Biochemist: The target is a rubrerythrin diiron-binding domain-containing protein from candidate division NC10.

Target sequence: MKTASPGSETEIILLAIAKEKLSFARLAAAAQACDNPKAKRLYNQLALDELKHLLTLVSLMDGLADDWLTRLDLTLPPADRPDTLPQTEEAILRSTTEEEELSKNFFGCLAQEVDRGELLDLLQTLRAEEEDHRTRLRSLLYGLEADRPVVAKWLRSIRRMIPAAHLH

Starting minibinder: SEKESIRQLLRLMVRYVHSDSPEERARIARQIEAKIAEMEAAGITHPTFLDLKSIFYIRFDRALPEEAIEAAEA

Backbone model:
């Protein structure tokens, strides 16, 4: 299995930074489009988490390459326009939950390219935090779905089919 | 140096986003504001500095309206 070199780790960090910039923009756009106070608060908290990740990645890059400032681009993309977001708050929440799963998998893939050290530790932390984001978003989504009689009935039917051992 | 000043600003901003309380966050925010003013007085216009300044003033203090609302109500 290949181990990452310092130059290779710099490239991994730049990829992670680009991902965090896009994740921030999507969460910020969701927060702007959202009228539900619970969901809006959650989107803003998650967007702040993405900025924490971004700055932490940049600080690690400072230790790896002398030319890191010339390679760094911290310009945040503009928030998605409203016409690129789903039409309902529930659909936005569902899409956002799916994006967090993709982000978790992305950091998992990057972690496979790094043998050990601060970068690996950070990538594993990012992966775990994306899973926490997904869980929190999904919990809110289930609350909205449970408030709709048809969807609540459907969800109860599915839960009855799941063996108790899989509910832990 | 310019690079060292950018490092110091970055370290402050990392502390800010990891702070656990509104009181600590506010204290660090004042330190960030002072550092930005110092760097501007020194004539620093490096793109990374400008991006960090934009993140702080636009994203941290203005992009999180729930925290700003709670702070104003307190």
């Amino acid at each position: 299995m290949k181990t990452a070199s310092p130059g290779s780790e710099t490239e991994i960090i730049l990829l992670a930074i680009a991902k965090e910039k896009l994740s921030f923009a999507r969460l910020a756009a969701a927060a702007q489009a959202c009228d539900n106070p619970k969901a809006k608060r959650l989107y803003n908290q998650l967007a702040l988490d993405e900025l924490k990740h971004l700055l932490t990645l940049v600080s690690l890059m400072d230790g790896l390459a002398d030319d890191w400032l010339t390679r760094l681009d911290l310009t945040l993309p503009p928030a998605d326009r409203p016409d690129t977001l789903p039409q309902t708050e529930e659909a936005i929440l569902r899409s956002t939950t799916e994006e967090e799963e993709l982000s978790k998998n992305f950091f998992g893939c990057l972690a496979q390219e790094v043998d050990r050290g601060e970068l690996l530790d950070l990538l594993q932390t990012l992966r775990a935090e994306e899973e926490d984001h997904r869980t929190r978003l999904r919990s809110l989504l289930y609350g909205l779905e449970a408030d709709r009689p048809v969807v609540a009935k459907w969800l109860r039917s599915i839960r009855r089919m799941i063996p108790a051992a899989h509910l832990h | 140096s310019e690079k060292e000043s950018i490092r110091q600003l970055l370290r402050l901003m990392v502390r800010y986003v990891h702070s656990d309380s509104p009181e600590e966050r506010a204290r660090i925010a004042r330190q960030i504001e002072a550092k930005i003013a110092e760097m501007e007085a020194a004539g620093i216009t490096h793109p990374t500095f400008l991006d960090l300044k934009s993140i702080f003033y636009i994203r941290f203090d203005r992009a999180l309206p729930e925290e700003a609302i709670e702070a104003a109500e307190a």

Structural biologist: Every structure and every effect on binding here is computed rather than measured.

Biochemist: The first step is R7M + L64E. Binder R7 forms a salt bridge with target D62, and binder L64 rests against target N44 and L48. Is the variant tighter or looser?

Structural biologist: Neither; predicted affinity roughly matches the start, which remains the baseline. M7 lies against target D62 and W68, while E64 has no lasting contact. Neither original side chain seems essential.

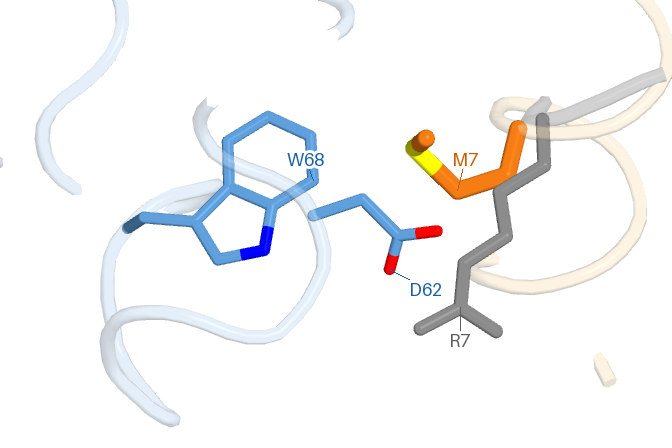
R7M beside target D62 and W68, with the old side chain gray, the new one orange and target residues blue. Throughout, dashed lines are the polar contacts of just the one model drawn; the text follows the consensus of the predictions, so the two can differ.

Biochemist: Binder R59 touches target F24 and L76, while binder D61 has no stable partner. Does R59Y + D61G strengthen binding?

Structural biologist: Yes, predicted binding strengthens, and this becomes the baseline. Y59 keeps those contacts and adds target L51; G61 makes none. An aromatic ring plausibly suits this greasy patch better than a charge, though the glycine may contribute.

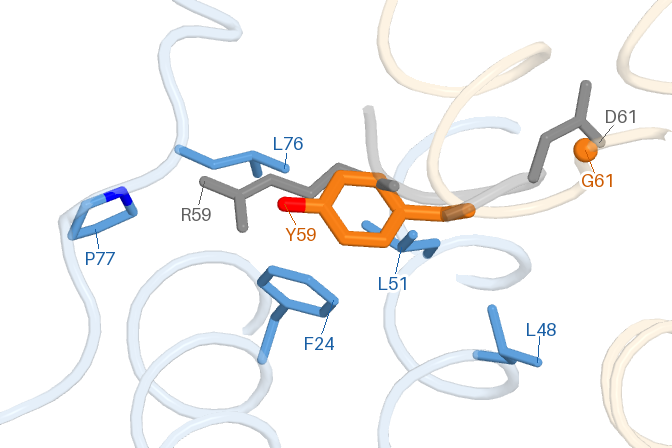
R59Y + D61G, with target F24, L48, L51 and L76.

Biochemist: Binder D51 and L52 both touch target L74. D51 also hydrogen-bonds to the target's T75 backbone and sits near its like-charged D73. Would D51Y + L52R be preferred?

Structural biologist: No, the baseline is predicted to bind far better. The variant cannot be placed reliably, so its contacts are unknown. Putting a charge against a target leucine may be the trouble, as may the tyrosine's bulk.

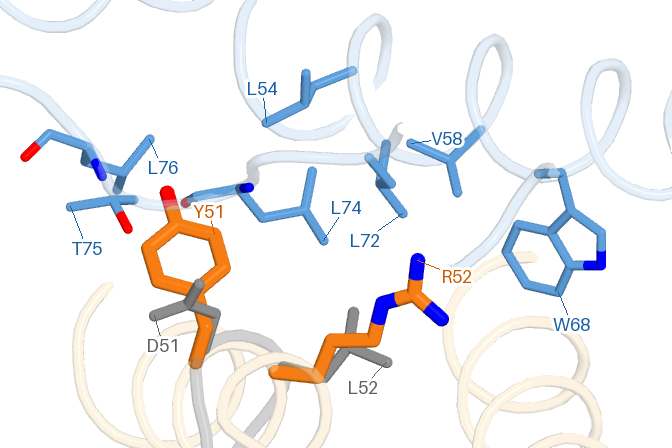
D51Y + L52R laid onto the earlier design's pose, near target L72, L74, T75 and L76.

Biochemist: Binder H46 and T48 both lean on target L69. Does H46A + T48I weaken or strengthen the grip?

Structural biologist: It weakens the modelled grip, so the baseline stays. I48 reaches target W68, L69, L72 and L74, but A46 loses contact and binder K3 leaves target W68. Those losses may outweigh the added hydrophobic packing.

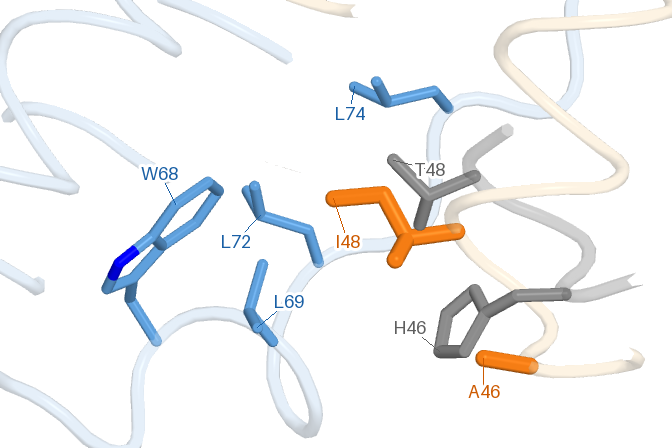
H46A + T48I beside target W68, L69, L72 and L74.

Biochemist: Binder V17 touches target K52, and binder P65 has no regular contact. Does V17A + P65A make the binder stick better?

Structural biologist: Yes, predicted binding improves, and both changes carry forward. A17 still touches target K52, A65 stays out of contact, and binder H18 gains a hydrogen bond to target T56. Both sites are helical, and alanine favors helices more than valine or proline does, which may explain the gain.

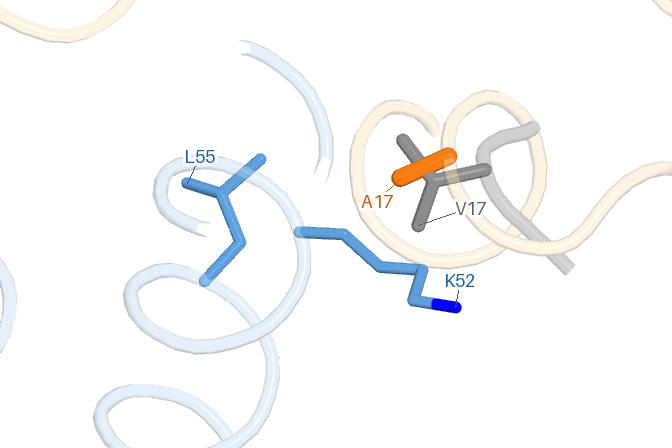
V17A beside target K52 and L55.

Biochemist: Binder K3 hydrogen-bonds to the target's D66 backbone and lies against its W68 and L69; binder S54 has no steady partner. Any binding penalty from K3E + S54Q?

Structural biologist: None is predicted, and no bonus either, so the baseline holds. E3 keeps target L69 and hydrogen-bonds to W68, but approaches the negative D62, effects that may cancel. Q54 stays unengaged.

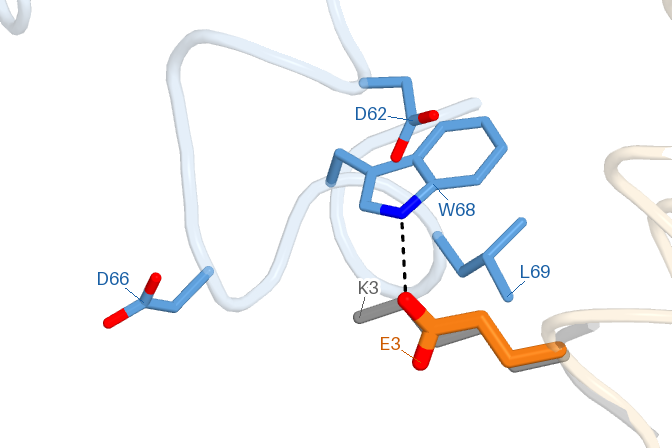
K3E among target D62, D66, W68 and L69.

Biochemist: K3N + Y59Q replaces that same lysine and the tyrosine lying on target F24, L51 and L76. Tighter or looser than the baseline?

Structural biologist: Looser, by prediction, so it is dropped. N3 retains only target L69, and binder L10 loses target W68. Q59 keeps the tyrosine's neighbors, but a polar amide probably serves them less well. Either change could be responsible.

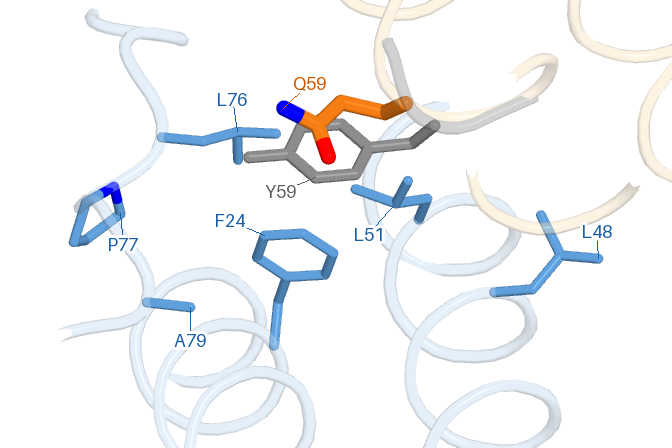
Y59Q beside target F24, L48, L51 and L76.

Biochemist: Binder R7 pairs with target D62, and binder M13 rests on target L55. Does R7Q + M13I strengthen binding?

Structural biologist: No, predicted binding gets far weaker, and the baseline stands. Q7 hydrogen-bonds to target D62 and touches W68, while I13 only grazes target L55. Since losing the salt bridge is tolerated in the first step, I suspect the branched isoleucine, which lacks methionine's reach.

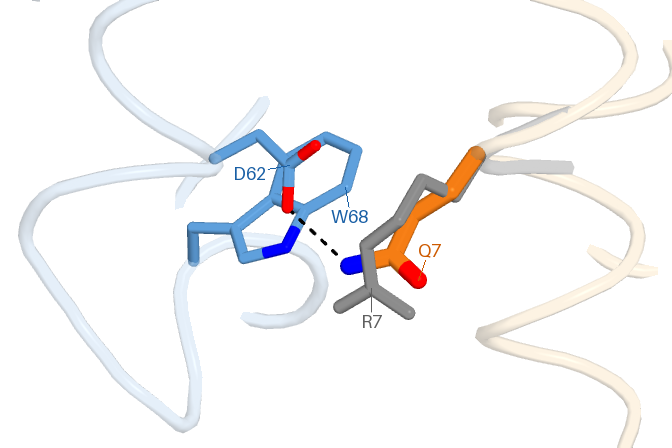
R7Q beside target D62 and W68.

Biochemist: R7H + Y59L again alters the partner of target D62, along with the ring on target F24, L51 and L76. Would it be preferred over the baseline?

Structural biologist: No, neither is expected to bind better, so nothing carries forward. H7 hydrogen-bonds to target D62, and L59 keeps only target L51. Binder F60 loses its contacts, but binder I55 and I58 meet target L55 and L51, respectively, perhaps compensating.

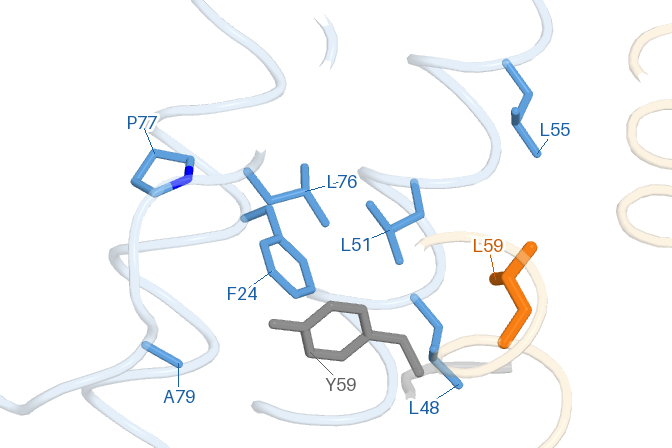
Y59L among target F24, L51, L55 and L76.

Biochemist: Binder T48 touches target L69, and binder F60 covers target L48, L51 and L55. Does T48I + F60R weaken or strengthen the grip?

Structural biologist: It strengthens the computed grip and becomes the baseline. I48 spans target L69, L72 and L74, while R60 has no lasting contact. Binder I58, Y59 and R62 pick up target F24, L48 and A28, respectively. Binder H18 and D51 lose hydrogen bonds, though D51 also escapes target D73. Isoleucine plausibly suits those leucines, but it also appears in the unfavorable pairing with H46A, so it cannot take sole credit.

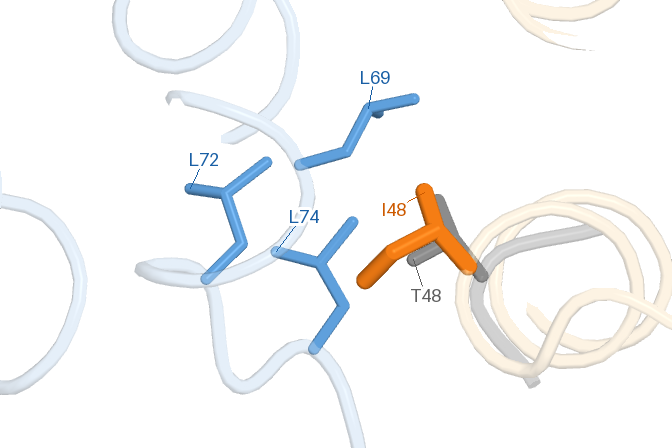
T48I beside target L69, L72 and L74.

Biochemist: Binder A17 touches target K52. Binder E66 forms a salt bridge with target R41 and a hydrogen bond with Q45. Does A17E + E66R make the binder stick better?

Structural biologist: No, predicted binding is far worse, so the baseline stays. E17 touches target K52 and L55 without forming a salt bridge. R66 keeps the bond to target Q45 and meets L48, but loses R41. Reversing the charge beside that arginine is a likely cost.

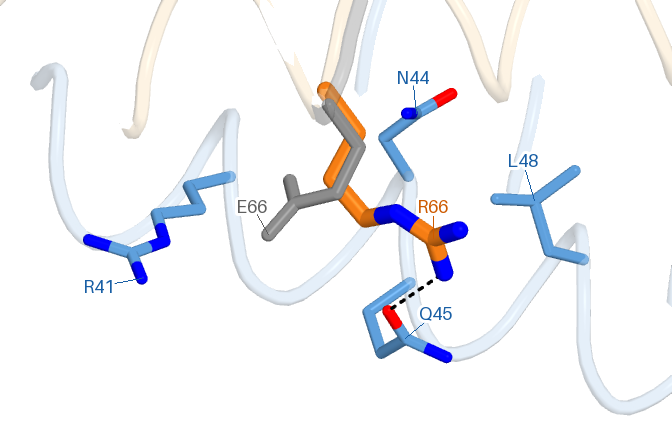
E66R beside target R41, N44, Q45 and L48.

Biochemist: M13R + E66D changes the methionine on target L55 and the glutamate holding target R41 and Q45. Any binding penalty?

Structural biologist: Yes, a large predicted penalty, and the pair is discarded. No trustworthy bound arrangement emerges to show why. Arginine may be unwelcome against leucine, and aspartate keeps the charge but may be too short.

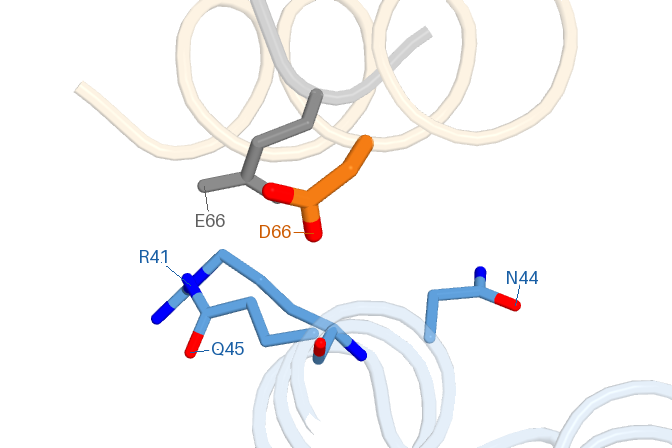
E66D with target R41, N44 and Q45.

Biochemist: Binder I55 touches target L76, and binder E66 still holds target R41 and Q45. Is I55E + E66F tighter or looser?

Structural biologist: Far looser in the predictions, so it is not kept. Both new residues keep those neighbors, but E55 sets a charge against leucine, and F66 can form neither the salt bridge nor the hydrogen bond. Binder R62 also lets go of target N44. Both mismatches may contribute.

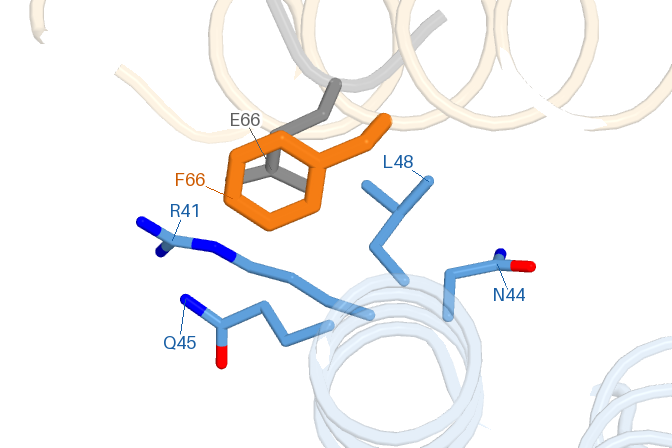
E66F beside target R41, N44, Q45 and L48.

Biochemist: Binder I48 sits against target L69, L72 and L74, the last of which binder D51 also touches. Does I48L + D51Q strengthen binding?

Structural biologist: No, predicted binding stays about the same, and the baseline is retained. L48 adds target W68, while Q51 hydrogen-bonds to target T75 and the L74 backbone. The contacts don't explain why these additions bring no gain.

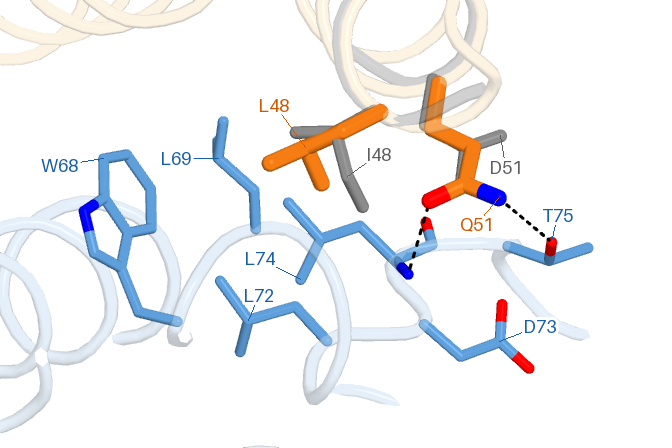
I48L + D51Q among target W68, L69, L72, L74 and T75.

Biochemist: Binder R62 lies along target A28, N44 and L48, hydrogen-bonding to N44, and binder E66 pairs with target R41 and Q45. Would R62W + E66W be preferred?

Structural biologist: No, the baseline is modelled to bind better. W62 touches target F24, N44, A47 and L48, and W66 rests on target R41 and Q45, but the hydrogen bonds and salt bridge are gone. Bulk apparently cannot replace polar pairing here.

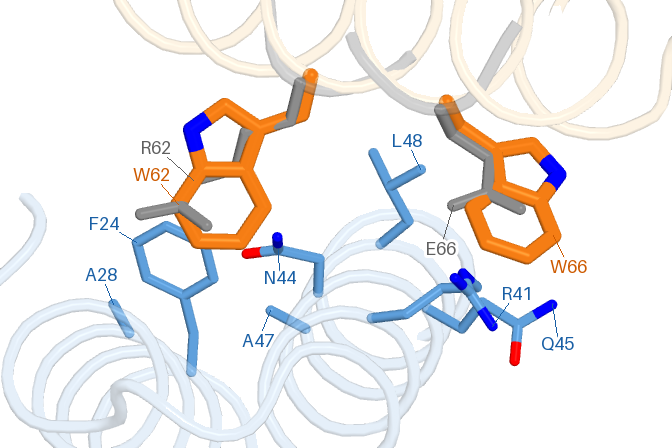
R62W + E66W among target F24, R41, N44, Q45 and L48.

Biochemist: Binder Y59 now touches target L48, L51 and K52, with binder R62 on target A28, N44 and L48. Does Y59T + R62H weaken or strengthen the grip?

Structural biologist: It greatly weakens the predicted grip, so the baseline holds. T59 reaches only target L51. H62 keeps target L48 and a hydrogen bond to N44, but loses A28. The shorter side chains probably leave this surface poorly covered.

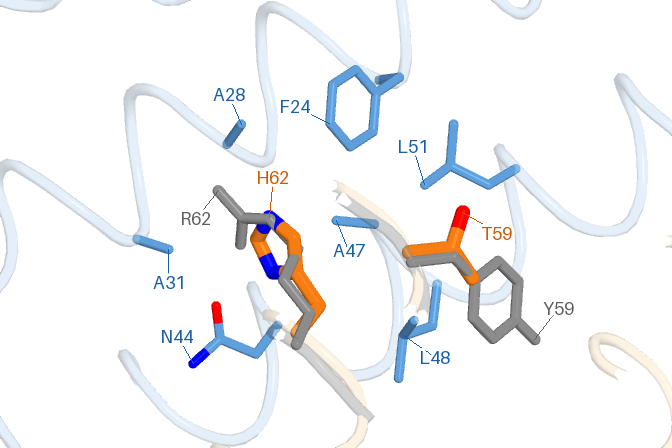
Y59T + R62H beside target A28, N44, L48 and L51.

Biochemist: Which design comes out best overall?

Structural biologist: The one carrying V17A + T48I + R59Y + F60R + D61G + P65A. It is predicted to bind far better than the start, with a confidently modelled interface.

Final sequence: SEKESIRQLLRLMVRYAHSDSPEERARIARQIEAKIAEMEAAGITHPIFLDLKSIFYIYRGRALAEEAIEAAEA

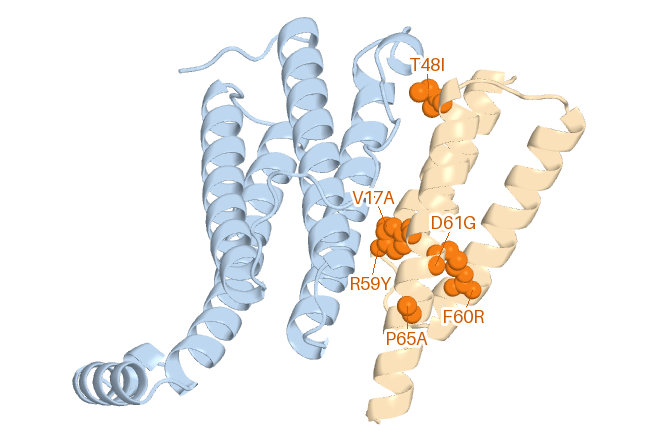
The final complex, with the target pale blue, the binder pale orange and side chains that differ from the start as orange spheres.

Biochemist: What does this target want from a binder?

Structural biologist: The predictions favor hydrophobic coverage of its leucine-rich surface, with polar partners at the edges. The changes all come in pairs, so preferences at single positions are inferences.

On the binder's first helix, I6, L10, M13 and V14 cover target L55, V58, W68 and L69. Position 13 seems to need a long nonpolar side chain, alanine suffices at 17, and the charges at 3 and 7 look negotiable.

On its third helix, I48, L52 and I55 cover target L69, L72, L74 and L76, and I58 meets target F24. The predictions favor isoleucine or leucine at binder position 48 and tyrosine or leucine at 59, while 60 need not be aromatic. They also favor keeping binder R62 against target N44, and especially binder E66 against target R41 and Q45.

They disfavor charges at binder positions 13, 52 and 55, smaller polar residues at 59, and every replacement tried for E66. Extra contacts alone do not ensure better predicted binding.